# A nanobody against the RNA-binding domain of Staufen 2

Our target is a double-stranded RNA-binding domain (DRBM) from human Staufen homolog 2. The site we are looking at combines the face of a helix, the edge of a neighbouring strand, and lysines on a second helix.

Here is the target: SEISLVFEIALKRNMPVSFEVIKESGPPHMKSFVTRVSVGEFSAEGEGNSKKLSKKRAATTVLQELKK

And here is the starting nanobody: QLQLQESGPGLVKPSETLSLTCTVSGGPTNPWLIIYGWIRQPPGKGLEWIGHIDSSGRTSYNPSLENRVTISVDTSKNQFSLKLSSVTAADTAVYYCARMDVIETGGKLTSIKYRGQGTLVTVSS

Backbone model:
């Protein structure tokens, strides 16, 4: 998964990693979550209708920065 | 209190297979993800990442070694292992096993890293 790949890359490069849901909004049947991922000095955010999807999307975005 | 201990032969002949086992003690913590890895340090040089395997079975190996490396996990024995085939004197190094646990608390994912003390493996006739 994208999330596990972030941790694997960070282990290889000895960088700290965190994922944190920083915003939860909307009514119970239409929840929106924003997750921030930090990898060393890199960060990205992702939004989704579940905490899992928001983490996945944050991971996808930061992976683009880490691959450079 | 999780601890890692490398074991295996300290001397390996050229062309043979280097085989090491890392024994994990002190856990468990029910992590969201476990990554098991191996690193080495040749004499007078920096640390070199060998590879890793995660708890879902996904592997990633250093491209310079990938055709000679196998990393495996035996969860029933709380062990993971390294096999490096066709060794030469260039494979002489201190070998370290490593583990990263990814912990989920309240929607936040963070990691804890562990490393063994290291074991010297000499490749010599």
């Amino acid at each position: 998964s994208e999330i596990s790949l972030v941790f694997e890359i960070a282990l290889k490069r000895n960088m700290p990693v965190s994922f944190e849901v920083i915003k939860e909004s909307g009514p119970p049947h239409m929840k929106s979550f924003v997750t921030r991922v930090s990898v060393g000095e890199f960060s990205a955010e992702g939004e989704g209708n579940s905490k899992k999807l928001s983490k996945k999307r944050a991971a996808t975005t930061v992976l683009q920065e880490l691959k450079k | 209190q999780l601890q890692l201990q490398e074991s295996g032969p300290g001397l390996v002949k050229p062309s043979e297979t280097l085989s090491l086992t890392c024994t994990v003690s002190g856990g468990p913590t029910n992590p969201w993800l476990i990554i098991y890895g191996w690193i080495r340090q040749p004499p007078g040089k920096g640390l070199e990442w060998i590879g890793h395997i995660d708890s879902s079975g996904r592997t990633s190996y250093n491209p310079s070694l990938e055709n000679r490396v196998t990393i495996s996990v035996d969860t029933s024995k709380n062990q993971f292992s390294l096999k490096l085939s066709s060794v030469t004197a260039a494979d002489t190094a201190v070998y370290y096993c490593a583990r990263m646990d990814v912990i989920e608390t309240g929607g936040k994912l963070t990691s804890i890293k562990y490393r063994g003390q290291g074991t010297l493996v000499t490749v010599s006739s």

Every structure and binding effect you will see is predicted by computation; none is measured at the bench. Numbering runs sequentially along each chain and follows no antibody scheme.

On the target, the first helix displays hydrophobic F7 and L11 beside acidic E8. The strand runs from V17 to V21, and the second helix supplies K51 and K55. The nanobody's CDR1 and CDR2 meet the first helix, while CDR3 stretches from that helix to the strand and the lysines. We compare each design with the incumbent, the best so far, beginning with the starting nanobody.

## Around the target's F7

Take V102F in CDR3, where the valine rests against the target's F7. The modelled interaction gets far weaker. No reliable binding pose emerges, so we have no new contacts to inspect. Plausibly, the space beside F7 is too small for another aromatic ring.

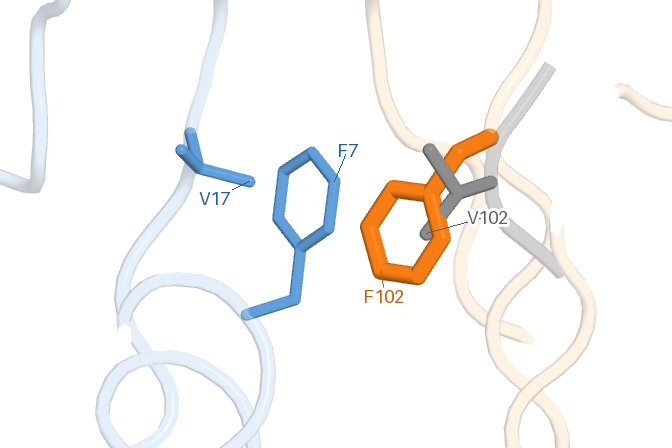
V102F beside target F7 and V17, with the old side chain in gray, the new one in orange and the target's residues in blue. Throughout, dashed lines are the polar contacts of just the one model drawn; only those that persist from model to model count as bonds in the text.

Over in CDR1, L33M changes a leucine that touches the target's S4. The modelled interaction stays about the same, and we keep the incumbent. Methionine reaches F7 as well as S4; elsewhere, binder H52 meets target L11, and binder K108 forms a salt bridge with target E20. Notice that extra contacts need not make a better design.

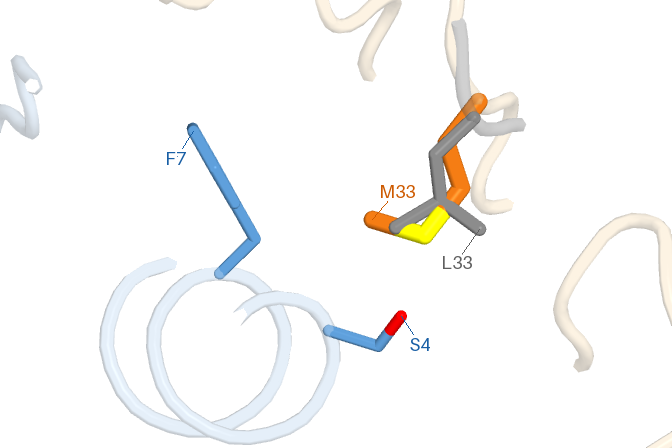
L33M with target S4 and F7.

## CDR3 along the strand and helices

Now consider G107W, at a glycine whose backbone hydrogen-bonds to the target's K55. The modelled interaction is essentially unchanged, so glycine stays. The tryptophan pairs its backbone with that of target V21, and binder G106 takes over the bond to K55. The loop seems to accommodate the bulk by trading bonds.

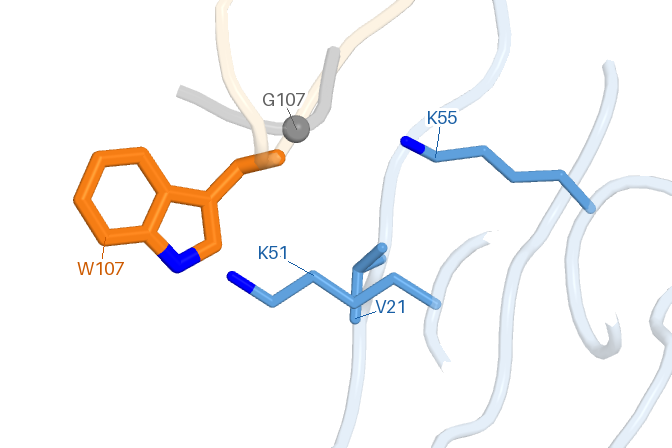
G107W with target V21, K51 and K55.

The next design combines H52Y, V102I, L109V and T110Y. Binder H52 hydrogen-bonds to target E8, V102 touches target F7, and T110 only grazes the surface. L109 lies against the target's F7, F19 and K55 and pairs with the F19 backbone.

Together these mutations make the modelled interaction much weaker, and the nanobody has no dependable placement. Reshaping the side chains around F7 may spoil the fit, but we cannot blame any single mutation.

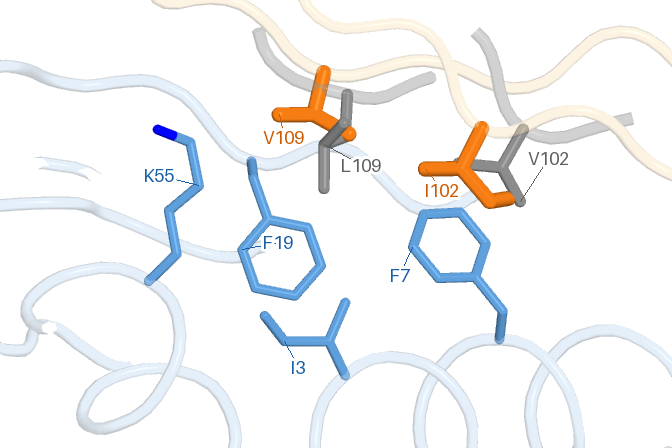
L109V and V102I with target I3, F7, F19 and K55.

With M100L, we replace a methionine that contacts the target's F7 and L11. There is little change in the modelled interaction, and the incumbent stands. Leucine holds L11 but lets go of F7, and binder H52 loses its hydrogen bond to target E8. Perhaps covering L11 is the main job here.

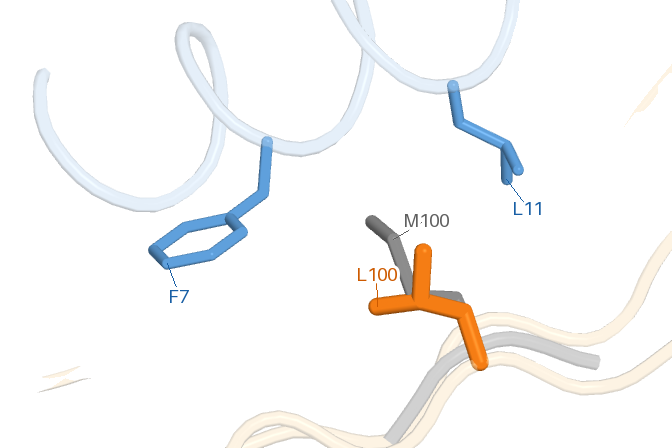
M100L with target F7 and L11.

What about K108S, which shortens a lysine lying against the target's E20? The modelled interaction gets far stronger, and this design becomes the incumbent. Serine hydrogen-bonds to the backbone of target V21. Further away, binder R58 gains a hydrogen bond to target S4, and the backbone of binder G106 gains one to target K51.

You might expect lysine to suit a neighbouring glutamate. But a small polar group may let the loop settle against the strand, and shedding positive charge may help near the target's lysines.

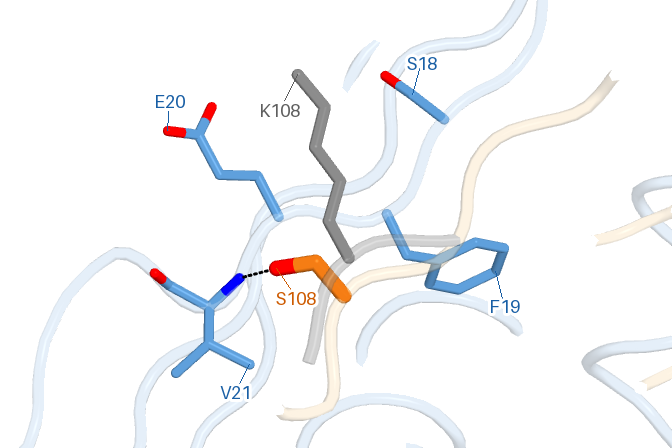
K108S with target S18, F19, E20 and V21.

## The two ends of the CDR3 contact

Carrying S108 forward, we come to K113Y. This lysine only brushes the target's N14 and M15. We get a slightly weaker modelled interaction and leave the incumbent in place. Tyrosine settles against target L11 and N14, and binder S111 pairs backbones with target V17. However, binder R58 loses its bond to target S4, and binder E104 its salt bridge to target K55. Those losses may just outweigh the gains.

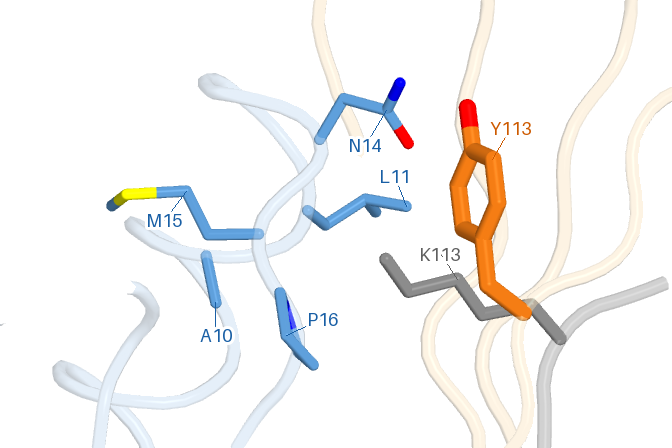
K113Y with target A10, L11, N14, M15 and P16.

At the other end, G107D puts an acid in place of the glycine whose backbone bonds to target K55. Here the modelled interaction weakens. Locally things look attractive: aspartate touches target V21, pairs with its backbone and forms a salt bridge with target K51. The cost may lie elsewhere, since binder R58 loses its links to target S4 and E8, and binder E104 its bridge to K55.

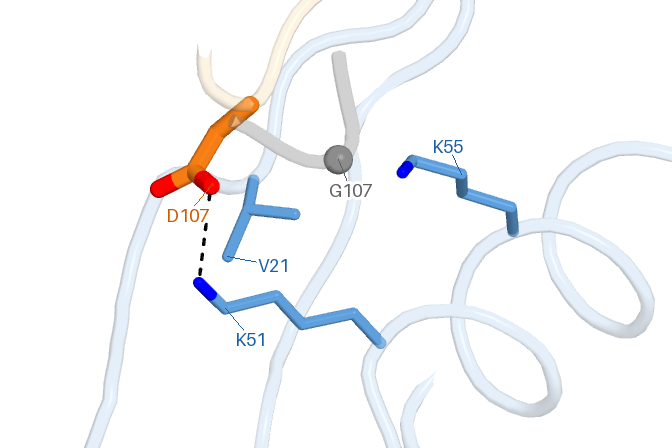
G107D with target V21, K51 and K55.

G107N offers a neutral amide at that same K55-bonded glycine. The modelled interaction again gets weaker, so neither mutation is kept. Asparagine makes the same V21 contacts and hydrogen-bonds to target K51, but binder G106 and S108 lose their hydrogen bonds, and R58 its salt bridge to target E8. In this incumbent, new contacts at 107 seem to compete with existing ones.

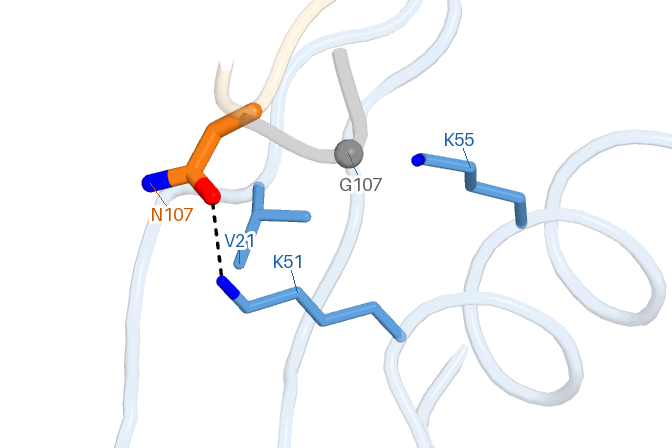
G107N with target V21, K51 and K55.

Now take G106P, G107N, S111A and K113Y together. Beforehand, the glycine backbones bond to target K51 and K55 respectively, S111 touches target F7, and K113 skims target N14 and M15. The modelled interaction gets stronger, and all four mutations enter the new incumbent.

P106 keeps the backbone bond to K51, while N107 engages both K51 and target V21. A111 stays on F7, and Y113 lies against target L11 and hydrogen-bonds to the backbone of target A10 and M15. Binder E104 and L109 give up their K55 contacts, and S108 its bond to V21.

Remember that G107N and K113Y each hurt alone. Proline may steady a loop shape that suits asparagine, and alanine may suit the nonpolar F7, but this design cannot separate their contributions.

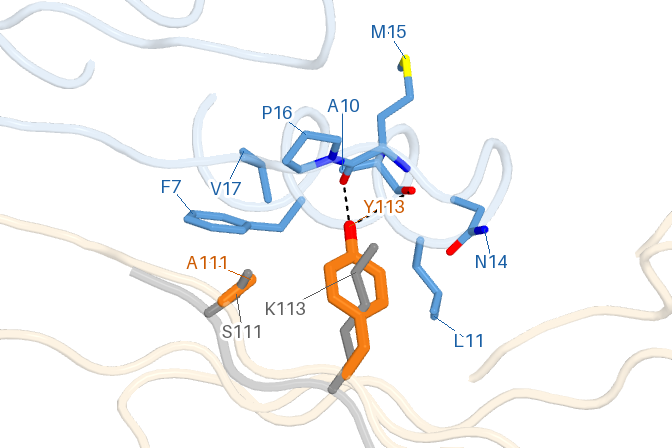
K113Y and S111A with target F7, A10, L11, M15 and their neighbours.

## CDR2 and the target's E8

R58N removes an arginine that forms a salt bridge with the target's E8. The modelled interaction holds about level, and arginine stays. Asparagine finds no lasting contact, while binder L109 regains its touch on target K55. The salt bridge appears dispensable, perhaps because water competes well for surface charges.

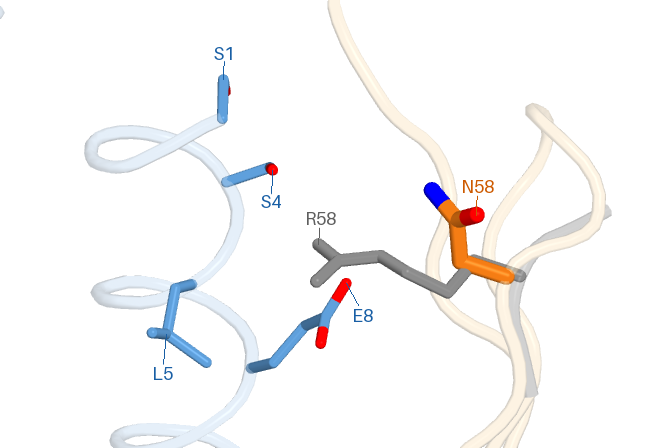
R58N with target S1, S4, L5 and E8.

Nearby, D54S replaces a binder aspartate that sits close to the same glutamate. This strengthens the modelled interaction, and S54 joins the incumbent. Serine hardly touches E8, so the likely benefit is relief from repulsion between negative charges. A mutation can help without building a new bond.

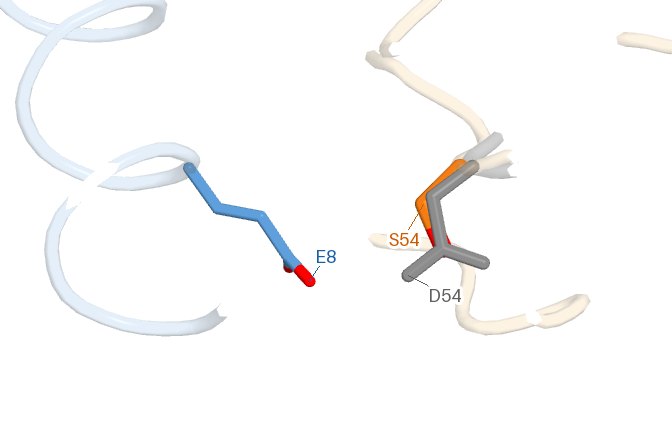
D54S with target E8.

## The helix face and its flanks

In CDR1, I35M changes an isoleucine that sits against the target's F7, E8 and L11. The modelled interaction barely moves, so we keep isoleucine. Methionine touches the same residues, suggesting that a flexible hydrophobic chain serves about as well as a branched one.

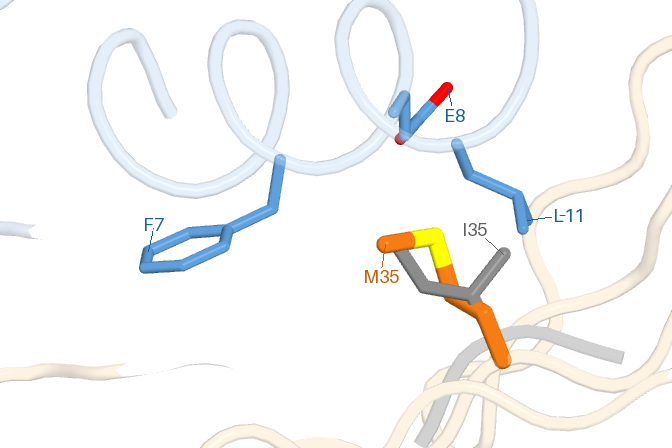
I35M with target F7, E8 and L11.

Back in CDR3, N107D adds a charge where asparagine contacts target V21 and hydrogen-bonds to target K51. The result is a modelled interaction of similar strength, and asparagine remains. Aspartate keeps the V21 contacts and makes a salt bridge with K51, but binder P106 loses its bond to that lysine. The exchange looks roughly even.

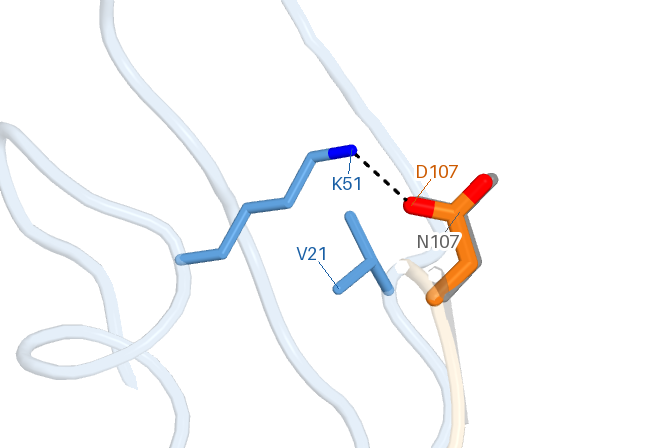
N107D with target V21 and K51.

Next is Y113R, at the tyrosine that leans on target L11 and bonds to the backbone of target M15. Neither a clear gain nor a clear loss appears in the modelled interaction, and the incumbent holds. Arginine bonds to the backbone of target A10 and M15 and rests on M15, which may compensate for leaving L11.

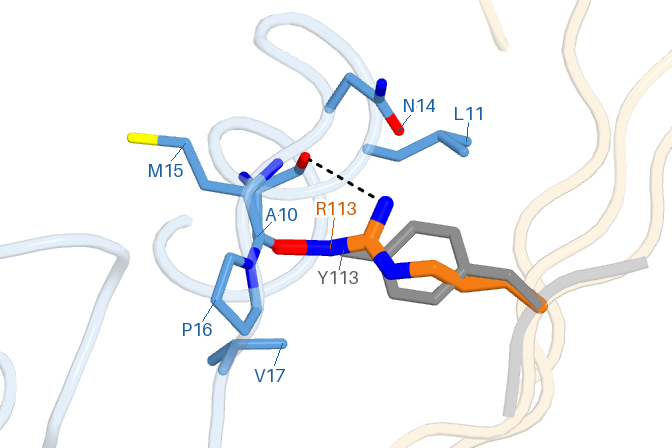
Y113R with target A10, L11, M15 and their neighbours.

I35F brings an aromatic ring to the isoleucine's place on target F7, E8 and L11. The modelled interaction is about as strong as before, and the mutation is not kept. Phenylalanine preserves those contacts, though binder M100 slips off target A10. There seems to be room for a ring here, unlike at binder position 102.

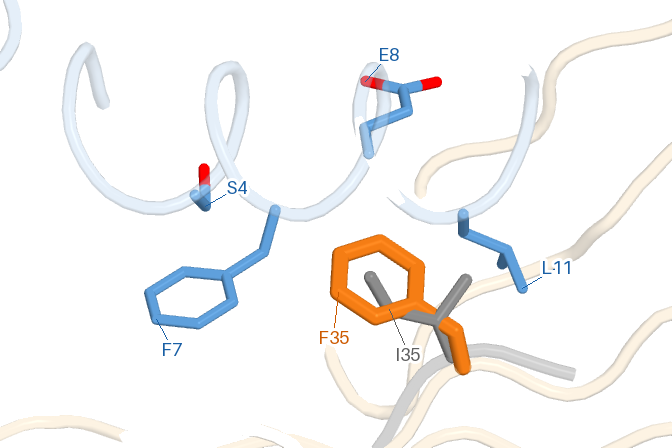
I35F with target S4, F7, E8 and L11.

Y113M takes away the tyrosine's ring and hydroxyl, at the spot where it meets target L11 and the M15 backbone. This leaves the modelled interaction much as it was, and tyrosine stays. Methionine retains only the L11 contact. Taken with arginine, it suggests that neither the ring nor the hydrogen bond is essential.

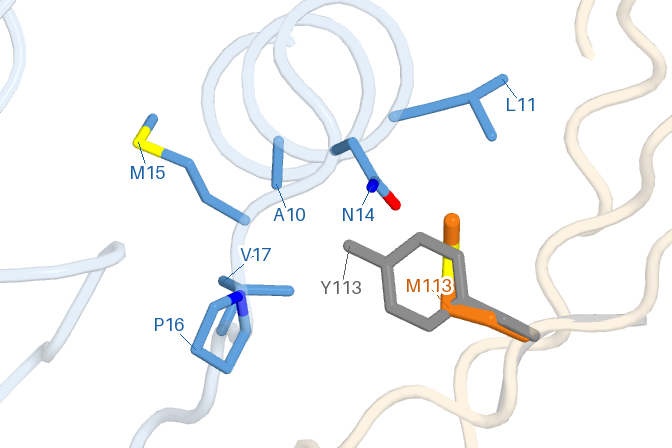
Y113M with target A10, L11, M15 and their neighbours.

Now we enlarge several side chains at once with H52W, V102I, S108Y and A111V. Binder H52 hydrogen-bonds to target E8, V102 and A111 touch target F7, and S108 lightly brushes target F19 and E20. The modelled interaction becomes far weaker, and the design is set aside.

W52 contacts E8 and target L11 without the hydrogen bond, I102 and V111 remain on F7, and Y108 makes little contact. Binder I35 loses F7 and E8, and framework W49 loses target K12, although binder W32 and S54 pick up contacts. Added bulk probably shifts the nanobody on the helix. Both combinations containing V102I fare badly, but both also alter H52, so the cause stays unresolved.

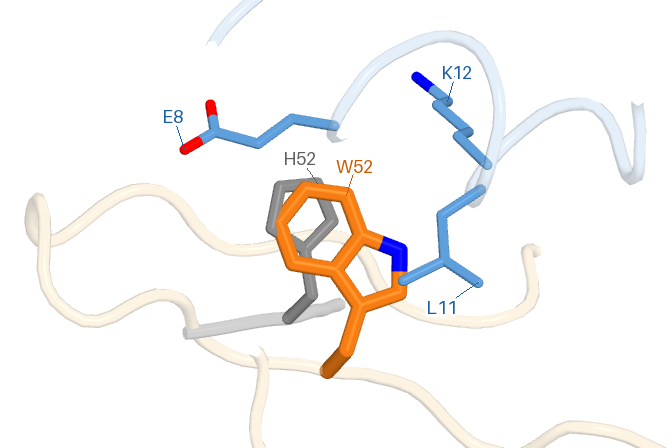
H52W with target E8, L11 and K12.

## The whole interface

The best design in the series is the incumbent that emerges with D54S. It carries D54S, G106P, G107N, K108S, S111A and K113Y. Its modelled interaction is far stronger than the starting nanobody's, and its interface is predicted with confidence.

Here is its sequence: QLQLQESGPGLVKPSETLSLTCTVSGGPTNPWLIIYGWIRQPPGKGLEWIGHISSSGRTSYNPSLENRVTISVDTSKNQFSLKLSSVTAADTAVYYCARMDVIETPNSLTAIYYRGQGTLVTVSS

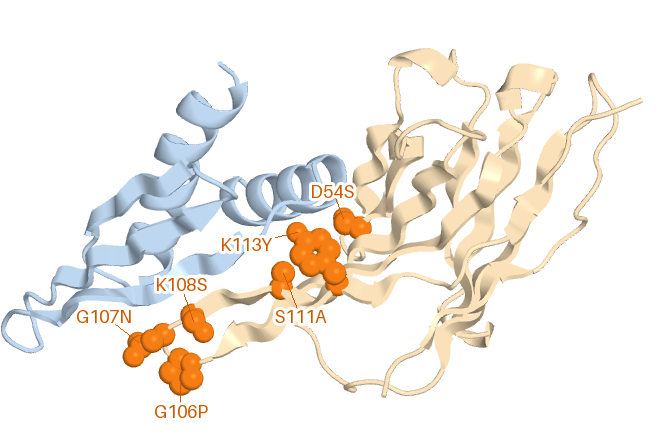
The whole final complex, with the target in pale blue, the binder in pale orange and the side chains that differ from the start as orange spheres.

So what does this target want from a binder? The predictions favor a closely fitted hydrophobic cover over its F7 and L11, supplied by binder I35, M100, V102, L109 and A111. Position 35 also accepts methionine or phenylalanine, and position 100 accepts leucine, while 102 is best left as a compact valine.

Near the target's E8, they favor neutral serine at binder position 54, alongside the hydrogen-bonding H52; the arginine at 58 is optional. Along the strand, the favored design pairs the backbones of binder L109 and N107 with target F19 and V21, with a small serine at 108. With proline at 106 and its companion mutations in place, either asparagine or aspartate at 107 can meet target K51, and tyrosine, arginine or methionine can serve at 113.

The predictions argue against negative charge at binder position 54, lysine at 108, phenylalanine at 102, and enlarging several interface side chains together. They also favor judging CDR3 as a whole, because a mutation that weakens the modelled interaction alone can belong to a combination that strengthens it.